Side-chain replacements in a helical minibinder against rubrerythrin

The starting design is a 91-residue minibinder that lays its first helix along a largely helical face of rubrerythrin from Syntrophomonadaceae, with its second helix adding contacts alongside. All structures and changes in binding described here are the predictions of a computational model, not experimental observations.

Target sequence: MSSYEVSPQLISKIERIIDHDFEAMSLLAEVSEDIRDPTVRALITDIIGDEYGHVRFFTLLLASVTTIPVKTKMNEEYSVNLEEDNI

Starting design: MKMSKSEIILLILRIILRIEEIHRELIKEFKQAAQQELAEAKKKAVTSGFGGGEGDKISFLENLISTLESLEKLYAVLEKEVREEIEEVEQ

Modelled complex:
């Protein structure tokens, strides 16, 4: 259906990266609970922000390459809305 | 046993380094899978001609691979910078 359908192996790689990003954010959040130094907390916050950005990118990528019923609800003339979500 | 400020910083830097190393490995594996899929899409396009819709998939995969190569380089630079910070703190 979609011209962007890719192999299950490729999908699996995207999912592994997303899982890693969430695990990294969770670990850094737990570690930060015991840290009061402002410089160290800023470093942790910056890295969590990077991992969140990666989650957003790979989640949108995953959605673009999986079979999604994007033609449901008669949104063919509104397919532009889906393209705007690809930032 | 108590941890000094430098020991806490080292712990955090080592955690960050490991996170970045794993991410780079996963990006490399993703790139390899994408390269294989691109090769298959190009082979299919040759046998079915231009009208098979493979051009959109090929263009997508080529852009994806270029992005993944850039991410690999980024993580390599970040890893080097974290290792240098670890060395400075350990002095």
């Amino acid at each position: 259906m979609s011209s962007y359908e890719v192999s299950p192996q490729l999908i699996s790689k995207i999912e592994r990266i997303i899982d890693h990003d969430f695990e990294a954010m969770s670990l850094l959040a737990e570690v930060s609970e015991d840290i009061r130094d402002p410089t160290v907390r800023a470093l942790i916050t910056d890295i969590i922000g990077d991992e969140y950005g990666h989650v957003r990118f790979f989640t949108l990528l995953l959605a673009s390459v999986t079979t999604i019923p994007v033609k449901t609800k008669m949104n063919e003339e509104y397919s532009v809305n889906l393209e705007e979500d690809n930032i | 046993m108590k941890m000094s400020k430098s020991e806490i910083i080292l712990l955090i830097l080592r955690i960050i380094l490991r996170i970045e190393e794993i991410h780079r490995e996963l990006i490399k594996e993703f790139k390899q899978a994408a390269q294989q899929e691109l090769a298959e899409a190009k082979k299919k396009a040759v046998t079915s001609g231009f009208g098979g819709g493979e051009g959109d998939k090929i263009s997508f995969l080529e852009n994806l691979i270029s992005t993944l190569e850039s991410l690999e380089k980024l993580y390599a630079v970040l890893e080097k910078e974290v290792r240098e910070e670890i060395e400075e703190v350990e002095q």

Near the start of the first helix, binder Lys5 forms a salt bridge with target Asp37, and a run of isoleucines follows the target's aliphatic side chains. Midway, binder His23 hydrogen-bonds to target Asp21. Further along, binder Phe30 lies among mostly hydrophobic residues and binder Glu37 reaches the target's N-terminal loop. Each step makes one replacement in the working design, the best so far, and is judged against it.

Leu26→Glu, in the first helix, comes out far behind in the prediction. The leucine lies against target Arg16, Ile17 and His20, whereas the glutamate variant cannot be placed on the target with confidence. Glutamate may fit this spot poorly, but there are no reliable new contacts to show why. Leu26 stays.

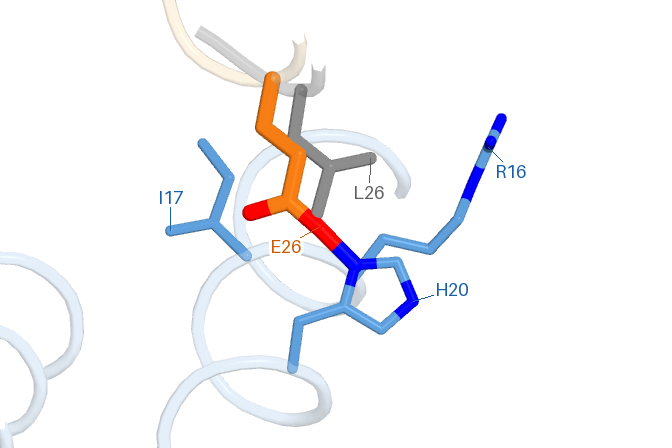
Leu26→Glu beside target Arg16, Ile17 and His20, with the old side chain in gray, the new one in orange and target residues in blue. Each close-up shows one of several predicted models, with close polar atoms joined by dashes; a bond that most other predictions lack is treated as absent in the text.

Ile12→Val, earlier in the same helix, is predicted to boost binding. The isoleucine touches target Val31, Ile35 and Ile44, of which valine keeps only Ile44. Since the gain comes with less contact, one possible reading is that a side chain shorter by a carbon, but still branched and hydrophobic, lets the helix settle more comfortably. Val12 enters the working design.

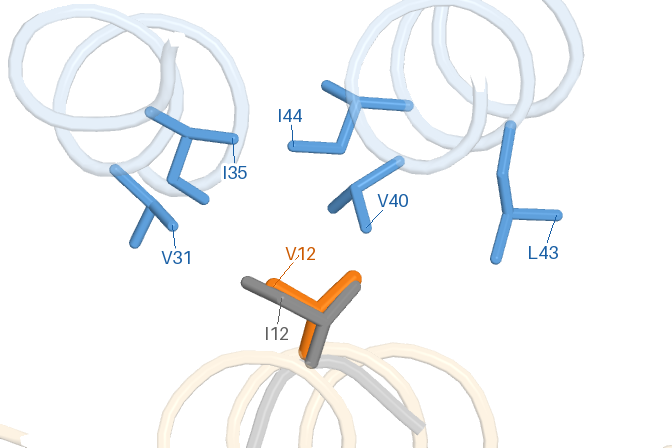
Ile12→Val among target Val31, Ile35, Val40, Leu43 and Ile44.

With Ile15→Ala, one turn along, the design is expected to be a much weaker binder. The isoleucine rests on target Leu27, while alanine makes no lasting contact with the target. A methyl group is probably too short to cover this hydrophobic surface, and Ile15 is retained.

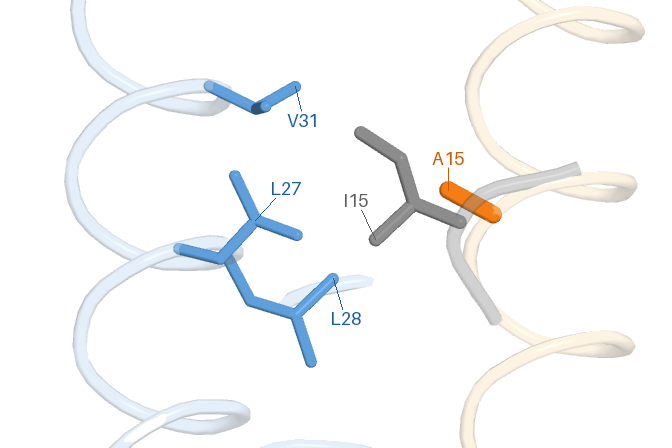
Ile15→Ala near target Leu27, Leu28 and Val31.

Glu29→Ser leaves predicted binding about where it was. This first-helix glutamate lies against target Lys13 and forms salt bridges with both it and Arg16; serine offers just a hydrogen bond to Lys13. The charge pairs may be worth little on balance, as is common where water competes for them. The working design keeps Glu29.

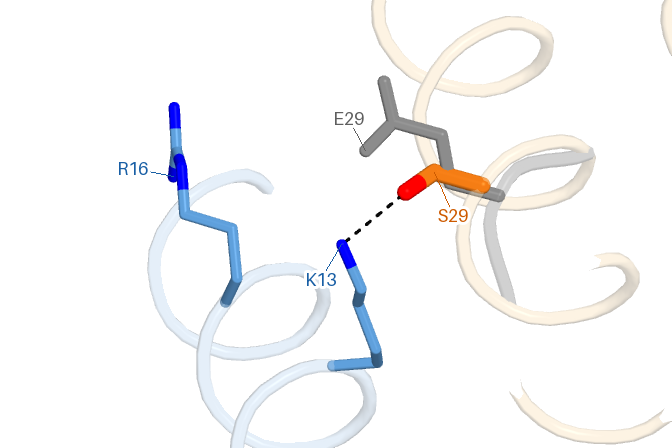
Glu29→Ser with target Lys13 and Arg16.

Lys5→Arg is predicted to stabilize the complex. Both side chains lean on Asp37, in a target loop, and form a salt bridge with it, so the contacts alone do not explain the difference. Arginine's flat guanidinium group may meet the carboxylate with better geometry than lysine's amine. Arg5 is carried forward with Val12.

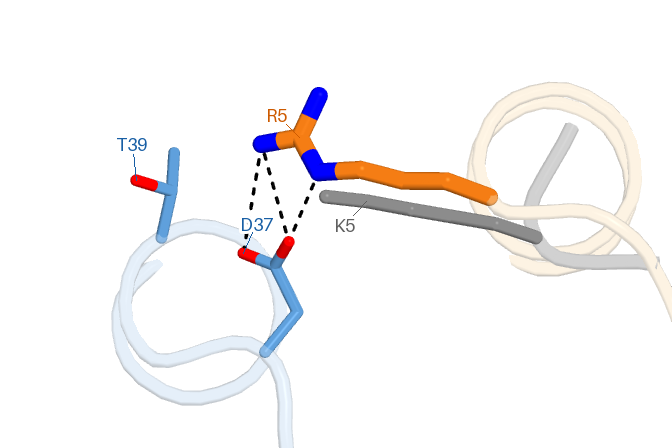
Lys5→Arg near target Asp37 and Thr39.

In the second helix, Lys57→Ala makes no appreciable difference to the prediction. Alanine still touches target Tyr4 but gives up lysine's hydrogen bond to the backbone of target Glu5. Binder Glu37 also loses part of its hold on target Ser7, and binder Phe60 parts from target Leu61. These contacts appear dispensable, but nothing is gained, and Lys57 remains.

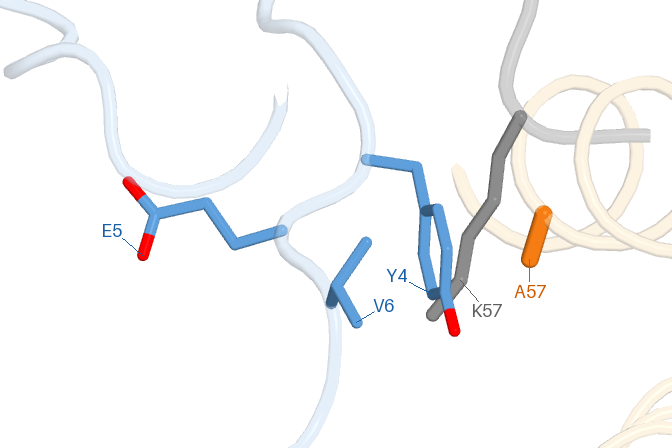
Lys57→Ala beside target Tyr4, Glu5 and Val6.

His23→Phe, in the middle of the first helix, comes out ahead in the prediction. The histidine sits against target His20, His54 and Phe58 and hydrogen-bonds to Asp21. Phenylalanine loses that bond, keeps the aromatic neighbours and also reaches target Ile17. Filling this ring-lined site with a nonpolar ring seems to be worth more than the polar contact. Phe23 joins Arg5 and Val12 in the working design.

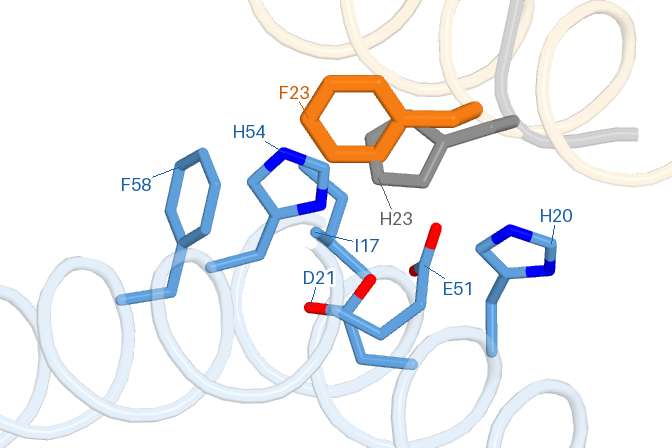
His23→Phe among target Ile17, His20, Asp21, Glu51, His54 and Phe58.

Phe30→Arg makes the design far less likely to bind, by the model. The phenylalanine, two turns further on, nestles among target Leu10, Lys13, Ile14, Ile17, Phe58 and Leu61, and with arginine no trustworthy arrangement of the complex emerges. The likely cost is burying a positive charge in a hydrophobic patch, next to a lysine. Phe30 is kept.

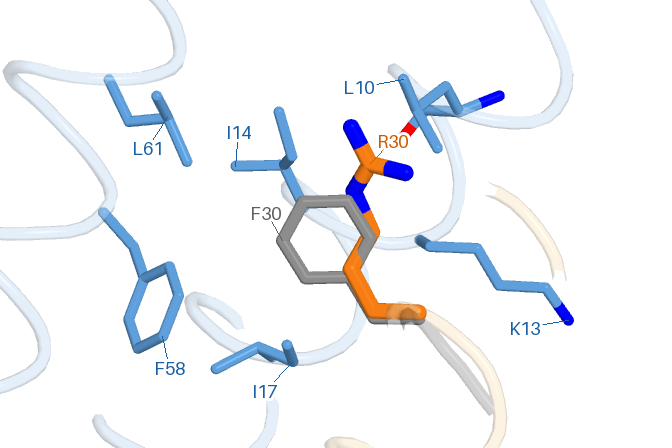
Phe30→Arg, with the variant laid onto the earlier design's pose, among target Leu10, Lys13, Ile14, Ile17, Phe58 and Leu61.

Predicted binding is essentially unchanged by Gly52→Glu. Neither residue at this second-helix position holds a contact with the target, which probably explains why the added bulk and charge matter so little. The replacement is not adopted.

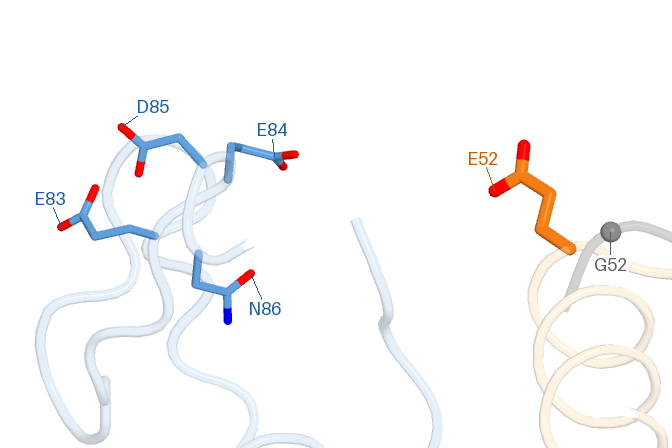
Gly52→Glu with target Glu83, Glu84, Asp85 and Asn86.

Phe30→Leu comes out about level in the prediction. Leucine preserves the contacts with target Leu10, Lys13, Ile14 and Ile17 but falls short of Phe58 and Leu61, while binder Leu68 now meets target Phe58. Together with the arginine result, this suggests that the site needs a sizeable hydrophobic group, though not necessarily a ring. Phe30 stays in place.

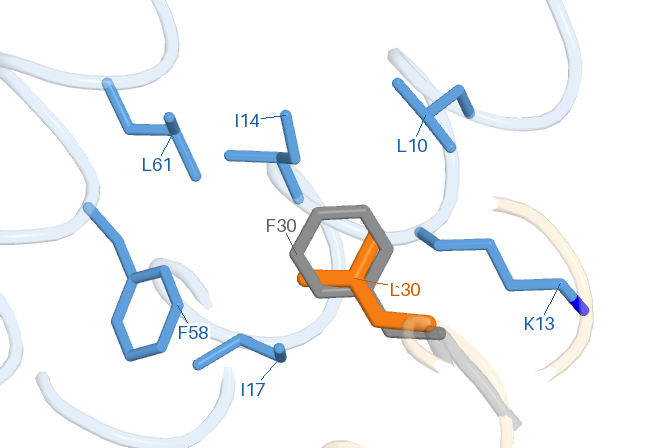
Phe30→Leu among target Leu10, Lys13, Ile14, Ile17, Phe58 and Leu61.

With Leu11→Phe, the design is expected to bind about as well as before. The leucine, in the first helix, has no persistent target partner; phenylalanine reaches target Val31, as binder Ile15 now does too. The extra hydrophobic contact may be too peripheral to count, and Leu11 is retained.

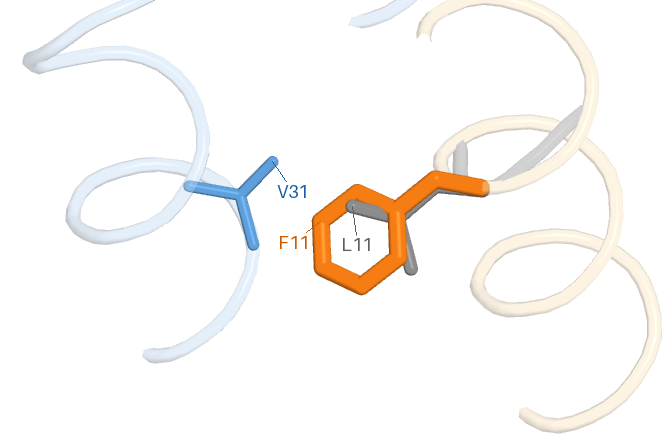
Leu11→Phe next to target Val31.

Glu37→Ser is predicted to diminish binding. From the far end of the first helix, glutamate lies against target Ser7 and hydrogen-bonds to both its backbone and its side chain. Serine only grazes target Ser7 and Leu10, and seems too short to secure the loop. New contacts of binder Ile19 with target His20 and binder Glu29 with target Lys13 do not make up the loss, so Glu37 remains.

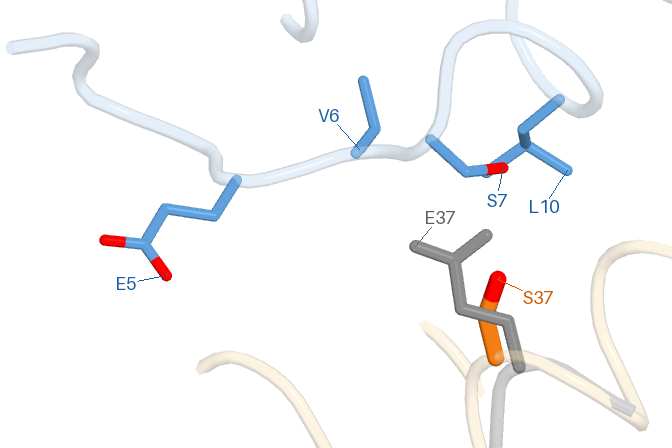
Glu37→Ser beside target Glu5, Val6, Ser7 and Leu10.

The charge reversal Glu54→Lys has no clear effect on modelled binding. Neither side chain engages the target steadily from this part of the second helix, so the sign of the charge appears unimportant here. The working design keeps Glu54.

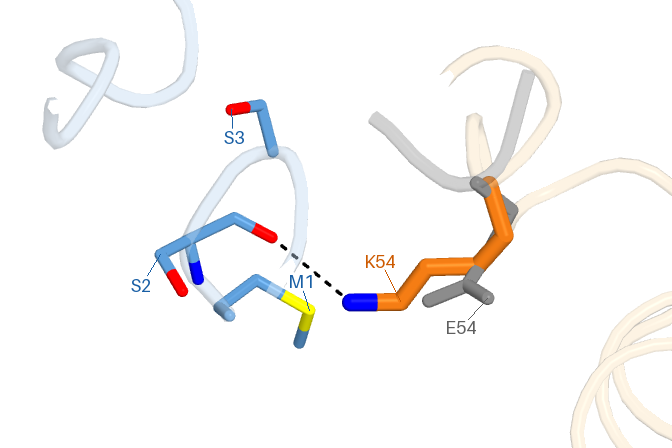
Glu54→Lys with target Met1, Ser2 and Ser3.

Leu26→Asp leaves the design about as likely to bind, by the model. Aspartate still touches target Ile17 and turns leucine's other contacts into polar ones, a salt bridge with target Arg16 and a hydrogen bond to target His20. Binder Ile19 loses its hydrogen bond to that histidine and binder Phe23 its contact with it, while binder Ile15 and Glu29 pick up target Val31 and Lys13, respectively. Gains and losses seem to cancel. Charge alone therefore cannot explain the large predicted loss with glutamate; the shorter acid may simply align better with these partners. Leu26 stays.

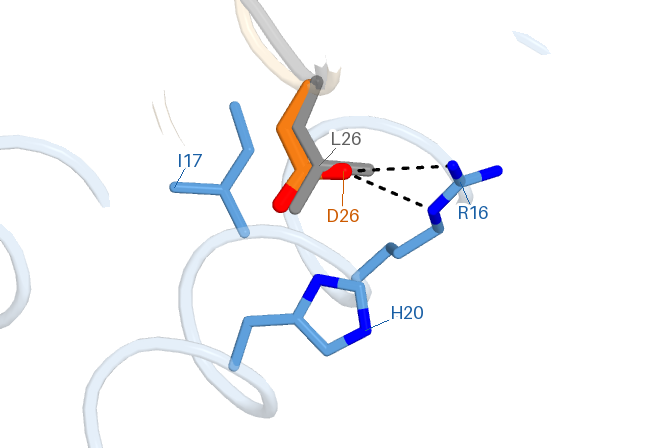
Leu26→Asp beside target Arg16, Ile17 and His20.

Ala33→Tyr is predicted to destabilize the complex severely. The alanine, late in the first helix, only brushes target Leu10 and Lys13. Tyrosine presses against both, and against target Gln9, and hydrogen-bonds to target Ser7. Meanwhile binder Glu29 loses its salt bridge to target Lys13, binder Phe30 its contact with target Phe58, and binder Glu37 its bond to the Ser7 backbone. The ring probably acts as a wedge, making its own contacts at its neighbours' expense. Ala33 is kept.

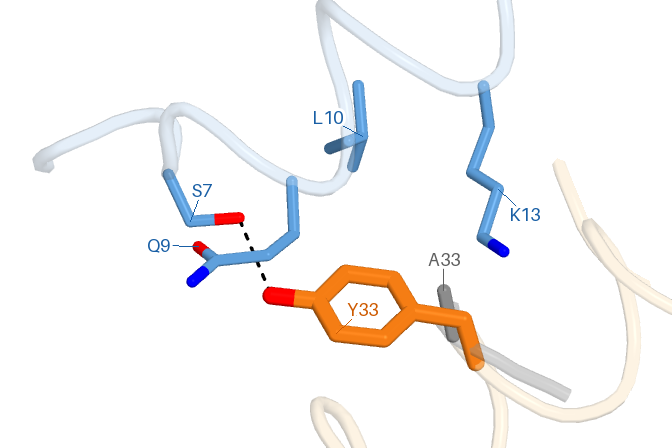
Ala33→Tyr among target Ser7, Gln9, Leu10 and Lys13.

Phe23→Asn comes out behind in the prediction. The ring's contacts with target Ile17, His20, His54 and Phe58 give way to hydrogen bonds with target His20 and Glu51, and elsewhere binder Asp56 meets target Tyr4. As with histidine, polar bonding appears to be a poorer use of this site than nonpolar filling. Phe23 is retained.

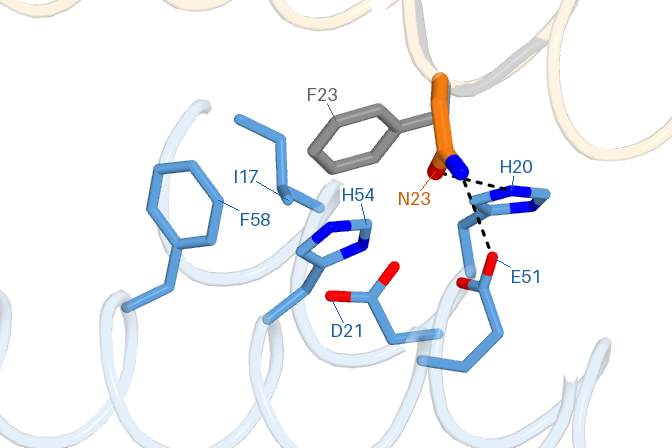
Phe23→Asn among target Ile17, His20, Asp21, Glu51, His54 and Phe58.

One turn along, Ile27→Tyr is expected to give a far weaker binder. Tyrosine keeps isoleucine's contact with target Phe58 and adds target Ile17, but binder Phe23 loses Phe58 and instead meets the target's acidic Asp21 and Glu51. The backbone hydrogen bond between binder Ile19 and target His20 also disappears, although binder Ile15 gains target Val31. The larger residue plausibly crowds Phe23 out of its preferred place, and Ile27 remains.

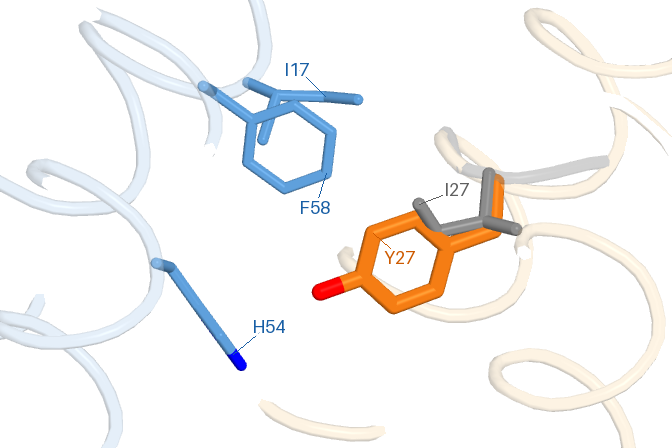
Ile27→Tyr near target Ile17, His54 and Phe58.

Ala34→Asp is predicted to diminish binding sharply. This first-helix alanine makes only glancing contact with target Leu10, and the aspartate variant has no dependable placement on the target. A carboxylate forced against a leucine, with little access to water, is a reasonable but unconfirmed explanation. Ala34 stays.

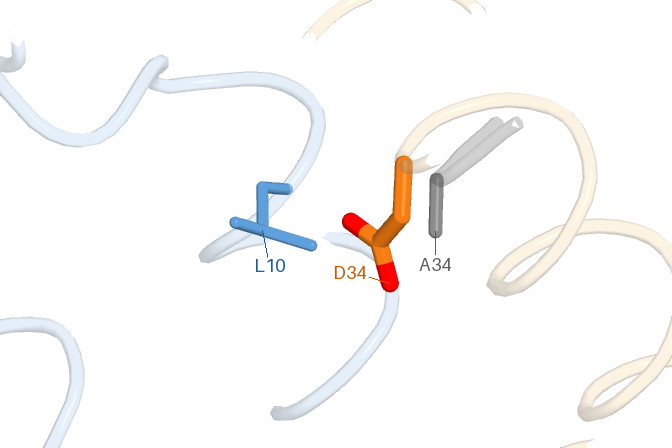
Ala34→Asp next to target Leu10.

Tyr75→Thr neither stabilizes nor destabilizes the modelled complex to any clear degree. The tyrosine reaches from the second helix to touch and hydrogen-bond with target His54, whereas threonine holds no target contact. That interaction seems to add little, and the working design keeps Tyr75.

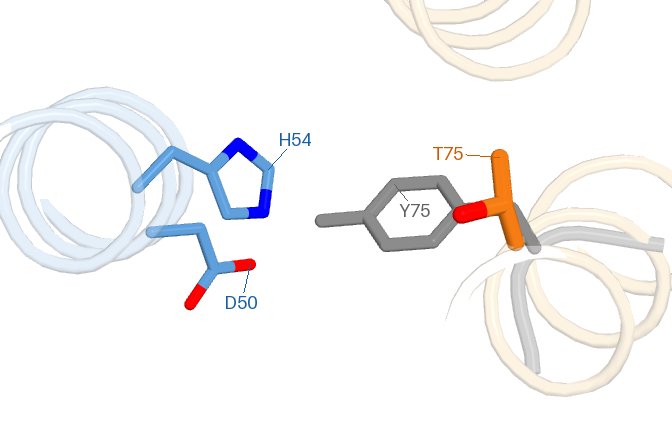
Tyr75→Thr near target Asp50 and His54.

The best design overall is Lys5→Arg + Ile12→Val + His23→Phe. It comes out far ahead of the starting design in the prediction, and its interface is modelled with confidence.

Final design: MKMSRSEIILLVLRIILRIEEIFRELIKEFKQAAQQELAEAKKKAVTSGFGGGEGDKISFLENLISTLESLEKLYAVLEKEVREEIEEVEQ

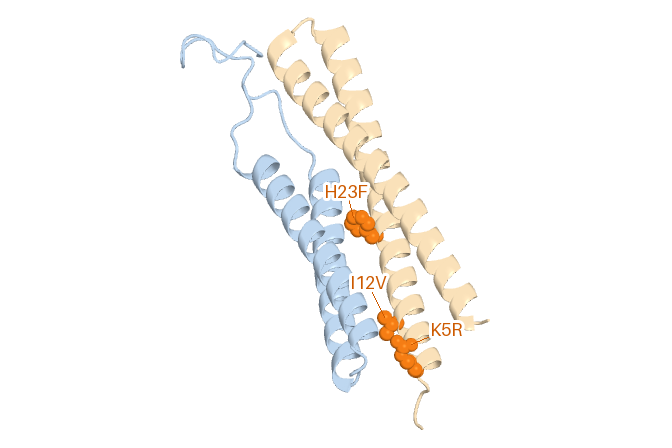
The whole final complex, with the target in pale blue, the binder in pale orange and the side chains that differ from the start as orange spheres.

Against this target, the predictions favor an interface carried by the binder's first helix, with hydrophobic side chains sized to their sites. These are valine at binder position 12, facing target Val40 and Ile44; isoleucine rather than alanine at 15, reaching target Leu27; phenylalanine at 23, among target His20, His54 and Phe58; and phenylalanine or leucine at 30, by target Leu10, Ile14 and Ile17. Long polar side chains are favored at the two ends, with arginine at 5 for target Asp37 and glutamate at 37 for target Ser7. Binder position 26 accepts leucine or aspartate, and positions 11, 29, 52, 54, 57 and 75 tolerate the one replacement tried at each.

The predictions disfavor arginine at binder position 30, aspartate at 34, glutamate at 26 and the polar residues tried at 23. They also disfavor bulky tyrosine at 27 and 33, where isoleucine and alanine appear to leave room for their neighbours to sit properly against the target.